Designing a minibinder against a Streptomyces AbrB/MazE/SpoVT family protein

The surface to be covered is formed by two strands, the short loop between them and one side of a nearby helix. It presents a patch of small and branched hydrophobic side chains, bordered by aspartates, arginines and exposed backbone. It belongs to an AbrB/MazE/SpoVT family DNA-binding domain-containing protein from Streptomyces.

Target sequence: MEDKTPAPPRVVVDEPLDGRRRVLIDGADVGVVVSPDELRRLLHRAGVMEEDAPLDNPELIEWNGGGPDDWPAAPR

Starting minibinder, 93 residues: SEIVRLIREIQRIGRKFARNLAAGRTEGGKEIVEELARAANKLFPLIEEKYPELVRSARSDLNKLLKAALDRRKAARLIKQFMIVIRVIAGDQ

This is the structural model for those sequences.
């Protein structure tokens, strides 16, 4: 009886900080993005997602502190 | 262009290193990582103004890889991370 965790998603999007969200791909720090369109372009450039694929696949993308539609302009 | 040529060279060298690691081969790995570093050191000054955070990330991965080339598991993780950053830069060319 072992408590095994599933493999983590390849993409991690951190909670927004000052309207920016940091992105990790397989643990690689690939910078920050400020919109879902910018994220799509980043992931497409990295070769991990088609440009028109949905951003709400929890097996690919871990969203911390809000989902793909939560890009607050204000810090709070 | 010179930036595109260097990116392609880095990708070829990086894939060679990753293939060797996947096959369980570590002999010659330091030399391959040093070749990778020489190509990256030519590229980074050309793009650092435009991509300062990506270059910082790639340089950090590369420095760690130079120190850990004989640690197969760590090297495999680091080369994967480095190559992802390079691919992001490449995709913006």
């Amino acid at each position: 009886m072992e408590d095994k965790t599933p493999a983590p998603p390849r993409v991690v999007v951190d909670e927004p900080l000052d309207g920016r969200r940091r992105v990790l791909i397989d643990g690689a720090d690939v910078g920050v993005v400020v919109s879902p369109d910018e994220l799509r372009r980043l992931l497409h450039r990295a070769g991990v997602m088609e440009e028109d694929a949905p951003l709400d696949n929890p097996e690919l993308i871990e969203w911390n502190g809000g989902g793909p539609d939560d890009w607050p302009a204000a810090p709070r | 262009s010179e930036i595109v040529r260097l990116i392609r060279e880095i990708q070829r060298i990086g894939r060679k290193f990753a293939r060797n690691l996947a096959a369980g081969r570590t002999e010659g790995g330091k030399e391959i990582v040093e070749e990778l570093a020489r190509a990256a050191n030519k590229l980074f000054p050309l793009i650092e103004e435009k991509y300062p955070e990506l270059v910082r990330s790639a340089r950090s991965d590369l420095n760690k890889l130079l120190k850990a080339a004989l640690d197969r598991r760590k090297a495999a993780r680091l080369i994967k991370q480095f190559m992802i950053v390079i691919r992001v830069i490449a995709g913006d060319q």

All structures and outcomes here come from computation, and none has been measured at the bench.

The binder meets the target with its third and fourth helices. From helix 3, E53, L54 and S57 reach target R20, V30 and D29, respectively. Helix 4 lays K80, Q81 and I84 against the target's turn from I25 to A28, then brings R87, V88 and D92 to the target helix bearing L42, R45 and A46. Each candidate is made by mutating the best binder so far, called the baseline, and is compared with it.

Candidate 1 is K80H/R87K/V88I, all on helix 4. Binder K80 forms a salt bridge with target D26, R87 hydrogen bonds to the backbone of target A46, and V88 rests on target V30, L42 and A46. Predicted affinity rises, and this becomes the baseline. H80 now hydrogen bonds to D26, K87 stays against A46 without the backbone bond, and I88 extends the valine's contacts to target R45. Binder E53 also comes near the like charge of target D29. Isoleucine's extra carbon may fill the hydrophobic patch better, although the gain cannot be assigned to any one mutation.

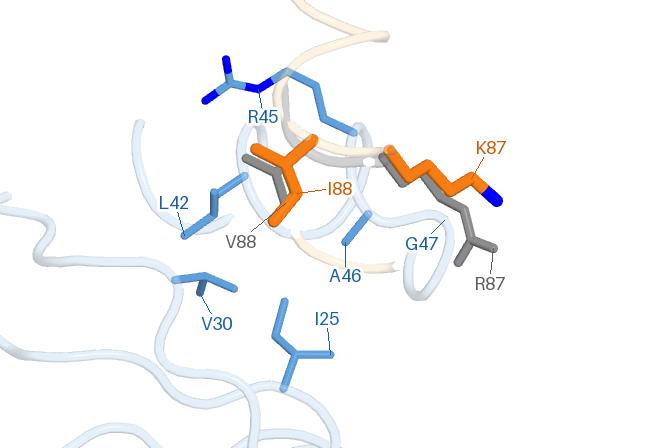
V88I and R87K near target V30, L42, R45 and A46, with old side chains in gray, new ones in orange and target residues in blue. Only one of the repeated predictions is pictured each time, with dashes for its possible hydrogen bonds; the description keeps to bonds found in a majority of the models.

Candidate 2, E53V/L54I, alters helix 3. In the baseline, E53 pairs with target R22 and lies against G31, while L54 contacts target V30. The modelled interface deteriorates sharply. I54 still reaches V30, but V53 only grazes target D29 and G31. Losing the salt bridge is a plausible cause, and two adjacent beta-branched residues may also suit the helix poorly.

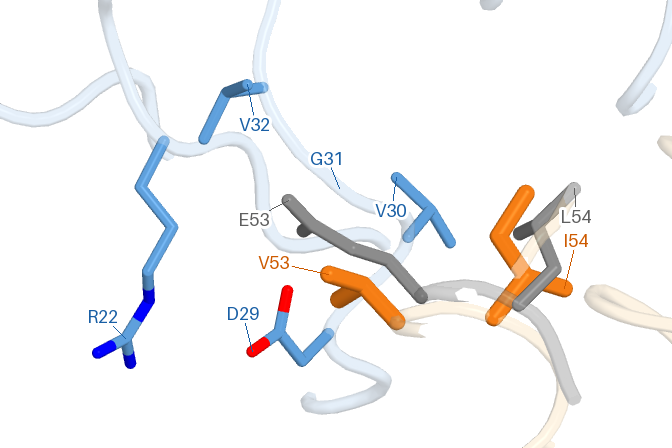
E53V and L54I beside target R22, D29, V30 and G31.

Candidate 3, I10V/K30E/L70T, changes helix 1, helix 2 and a loop, at positions with no stable contact with the target. It ranks lower and is set aside. The new residues make no lasting contacts either, yet the binder adopts a different pose. An indirect effect through its fold is possible, but the contacts offer no explanation.

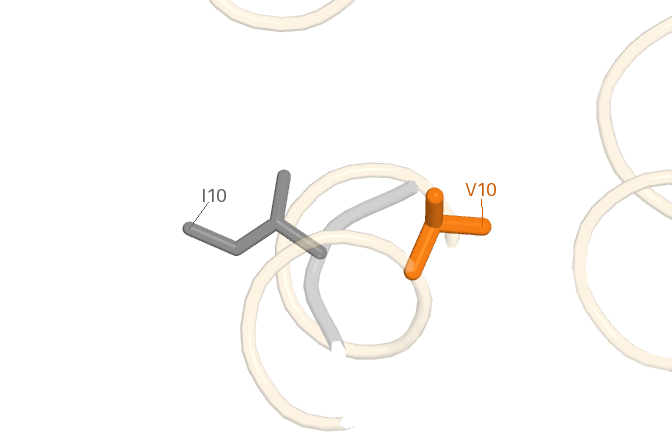
I10V, with no target residue near enough to be drawn.

Candidate 4 is R5E/V85P. R5, on helix 1, does not engage the target, and V85, on helix 4, brushes target A28, D29 and V30. Predicted affinity falls steeply. Neither new residue holds a contact, the binder shifts, and its H80 and Q81 lose their hydrogen bonds to target D26. The looser hold on the turn may explain the drop, though it is unclear which mutation causes it.

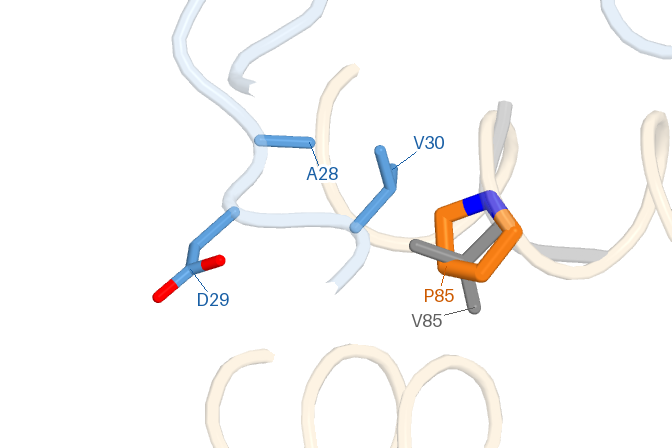
V85P beside target A28, D29 and V30.

Candidate 5, I88P/G91D/D92N, changes the end of helix 4. I88 sits on the hydrophobic patch, G91 lightly touches target R45, and D92 forms a salt bridge with that arginine. The combination is predicted to be strongly deleterious. No reliable bound arrangement emerges, so the new contacts are unknown. Proline probably sacrifices isoleucine's packing and may distort the helix, while asparagine lacks the charge needed for the salt bridge.

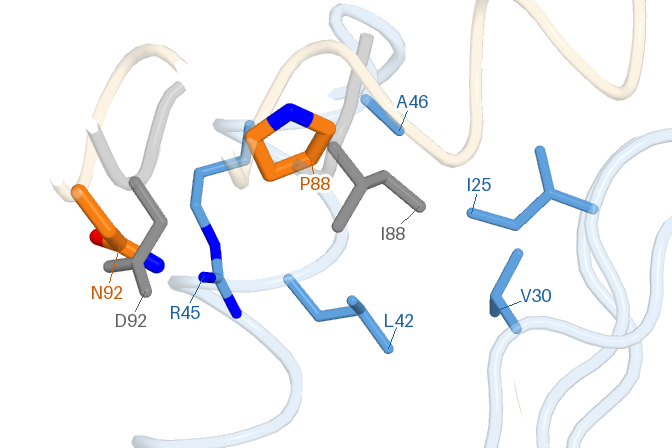
I88P and D92N laid onto the baseline pose, near target V30, L42, R45 and A46.

Candidate 6, I88L/G91V, again replaces the isoleucine on the patch and the glycine beside target R45. Predicted affinity is about unchanged, and the baseline stays. L88 reaches the same target residues as isoleucine, and V91 lies against R45. Binder K87 gains a hydrogen bond to the backbone of target A46, while D92 loses its salt bridge. Leucine appears to be an acceptable aliphatic substitute, with the surrounding gains and losses perhaps cancelling.

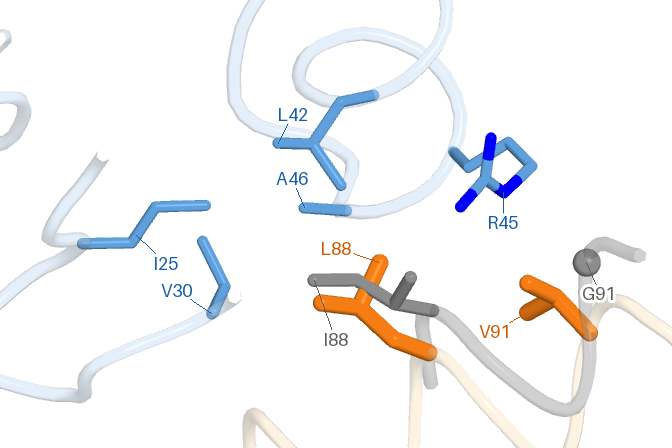
I88L and G91V with target V30, L42, R45 and A46.

Candidate 7 is D61L/L70S. Neither D61, on helix 3, nor the loop residue L70 keeps a contact with the target. The candidate ranks higher, and both mutations join K80H/R87K/V88I in the baseline. L61 and S70 also stay off the target, so direct contacts do not account for the gain. Leucine favors a helix more than aspartate does, and serine is at home in loops, so the benefit may arise within the binder itself.

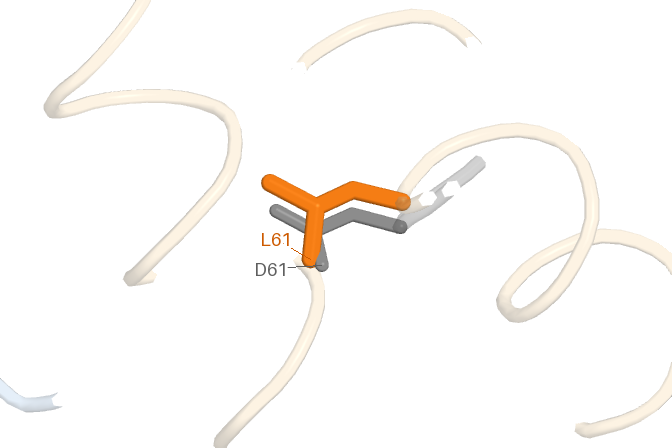
D61L, with no target residue close enough to show.

Candidate 8 combines G29S/E35A on helix 2 with L62I on helix 3, all outside the interface. The set is predicted to be neutral and is not carried forward. The replacements form no steady contacts with the target, and the fold presumably accommodates them.

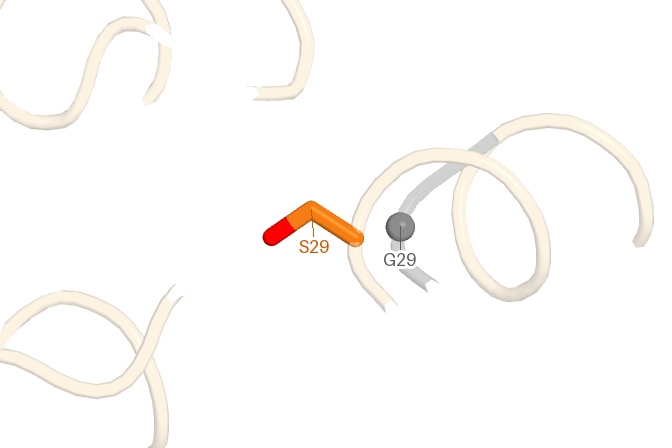
G29S, with no target residue within drawing range.

Candidate 9 is L54V/Q81L/G91E. L54 contacts target V30, and G91 skims target R45. Q81 lies over target G27 and A28 and hydrogen bonds to the backbone of D26. This candidate ranks far lower, and its position on the target becomes uncertain. A leucine side chain cannot supply glutamine's hydrogen bond, and the shorter valine may struggle to reach V30, but their effects cannot be separated from that of the added glutamate.

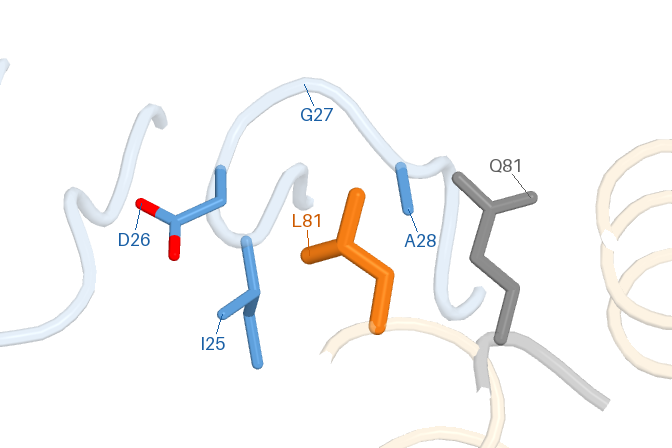
Q81L beside target I25, D26, G27 and A28.

In candidate 10, Q81E/K87A, the glutamine at the target's turn changes together with the lysine resting on target A46. Predicted affinity falls a long way, and no dependable complex is modelled. Glutamate has nearly the shape of glutamine, but it cannot donate a side-chain hydrogen bond and would bring negative charge near target D26. Alanine would also give up much of the lysine's packing.

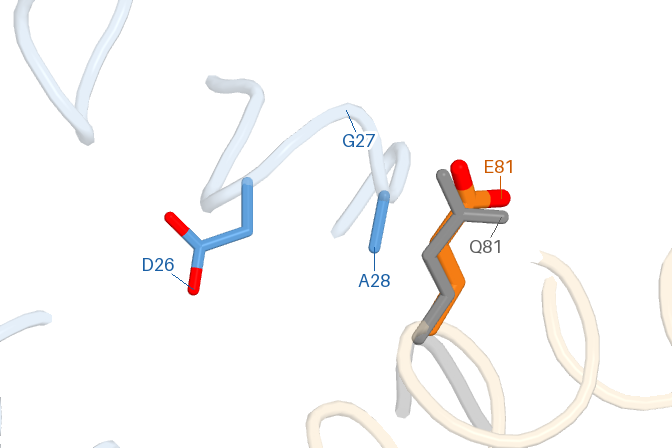
Q81E next to target D26, G27 and A28.

Candidate 11, V85P/K87R, replaces the valine that brushes target A28, D29 and V30 and the lysine on target A46. It ranks about level with the baseline, which is retained. P85 has no stable target contact, R87 stays on A46, and binder R56 approaches the like charge of target R22. Proline is therefore tolerated at position 85 in this setting, despite its reputation as a helix breaker. The loss in candidate 4 may have involved R5E, or may reflect the different residues at binder positions 61, 70 and 87.

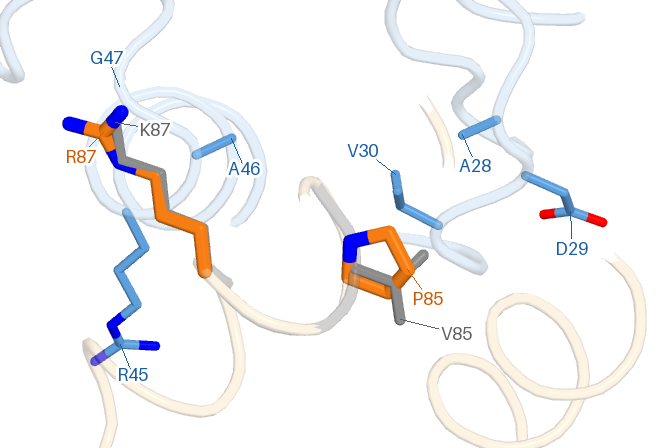
K87R and V85P with target A28, D29, V30, R45 and A46.

Candidate 12 is I84F/G91E/D92Q. I84 nestles against target I25 and D26, while G91 and D92 face target R45, the aspartate through its salt bridge. The modelled interface deteriorates severely, leaving no well-defined pose. A rigid aromatic ring may not fit where isoleucine does, and the new acid at position 91 may be a poor replacement for the one removed from 92.

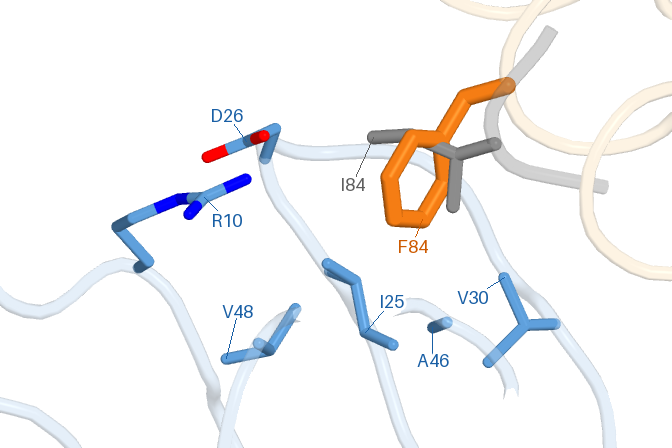
I84F among target I25, D26, V30 and A46.

Candidate 13, L54Y/Q81E, changes the leucine on target V30 and the glutamine bonded to the backbone of target D26. The pair is predicted to be highly deleterious, and the binder cannot be placed with confidence. Tyrosine may be too bulky for the leucine's site. Q81E is shared with candidate 10, which strengthens the suspicion that the neutral amide matters, though neither candidate isolates it.

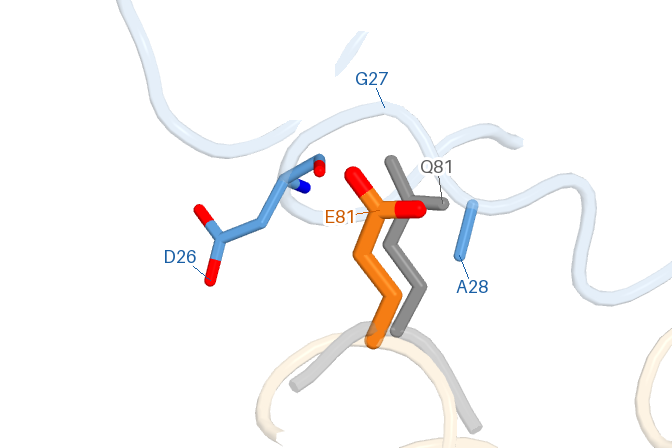
Q81E with target D26, G27 and A28.

Candidate 14 is S57R/I84R/G91E. S57 hydrogen bonds to the backbone of target D29, I84 covers target I25 and D26, and G91 lies at the edge of target R45. Predicted affinity falls sharply, with no trustworthy pose from which to read contacts. Arginine is probably too long to reproduce serine's close approach to the strand, and at position 84 it would put a charge against a partly hydrophobic surface.

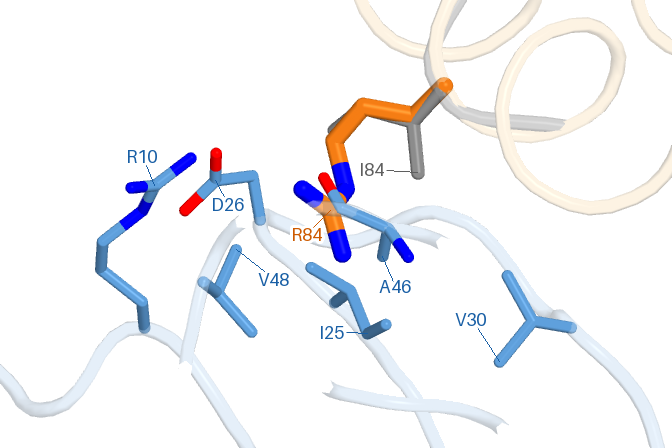
I84R laid onto the baseline pose, near target R10, I25, D26 and V30.

Candidate 15, H80R/I84N/I88W, runs along the binding face of helix 4. H80 hydrogen bonds to target D26, I84 contacts target I25 and D26, and I88 meets target V30, L42, R45 and A46. It ranks much lower, and how it would dock is unresolved. Polar asparagine and bulky tryptophan could each disrupt the aliphatic packing, while the contribution of H80R is unknown.

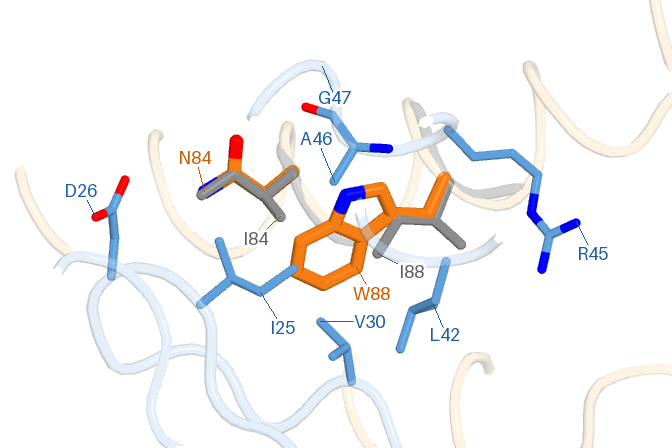
I88W and I84N laid onto the baseline pose, with target I25, D26, V30, L42, R45 and A46.

Candidate 16, I84M/G91D, replaces the isoleucine on target I25 and D26 and the glycine near target R45. The modelled interface deteriorates greatly. M84 keeps I25 but trades D26 for target A46, D91 lies against R45, and binder K87 gains a hydrogen bond to the R45 backbone. These contacts do not readily explain so large a loss. Flexible methionine may fit less snugly than isoleucine, or an acid may be unfavorable at position 91.

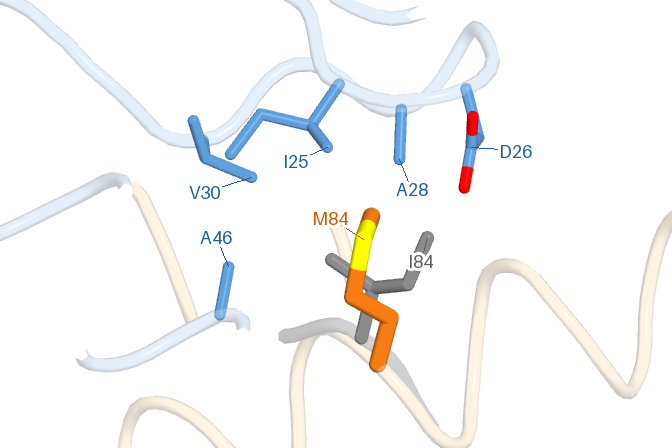
I84M near target I25, D26, A28, V30 and A46.

The best design overall is candidate 7, which carries D61L/L70S/K80H/R87K/V88I. It ranks far higher than the starting binder, and its interface is predicted with confidence.

Final sequence: SEIVRLIREIQRIGRKFARNLAAGRTEGGKEIVEELARAANKLFPLIEEKYPELVRSARSLLNKLLKAASDRRKAARLIHQFMIVIKIIAGDQ

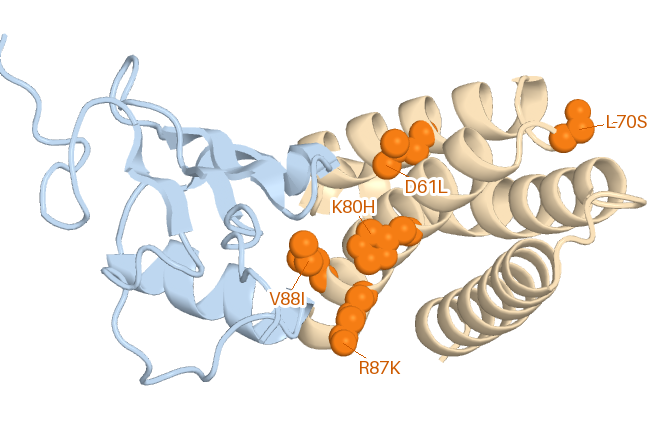
The whole final complex, with the target in pale blue, the binder in pale orange and the side chains that differ from the start as orange spheres.

Against this target, the predictions favor a center of medium-sized aliphatic side chains: binder L54 on target V30, I84 on target I25, and isoleucine or leucine at position 88 on target V30, L42 and A46. Around it they favor polar groups matched to the rim. Binder H80 and Q81 hydrogen bond to the side chain and backbone of target D26, respectively, and S57 bonds to the backbone of target D29. Lysine or arginine at binder position 87 rests on target A46. Acids meet the arginines at either end, with binder E53 pairing with target R20 and R22 and binder D92 with target R45, although one candidate loses the latter bridge at no net predicted cost. Away from the interface, the binder's L61 and S70 are favored as a pair.

The predictions disfavor candidates that replace binder L54, Q81 or I84, remove the acid at 53 or 92, put arginine at 57 or an acid at 91, or place proline or tryptophan at 88. Each of these mutations appears only in combination with others, so the case for avoiding them is strongest where the pattern recurs, at positions 54, 81, 84 and 91.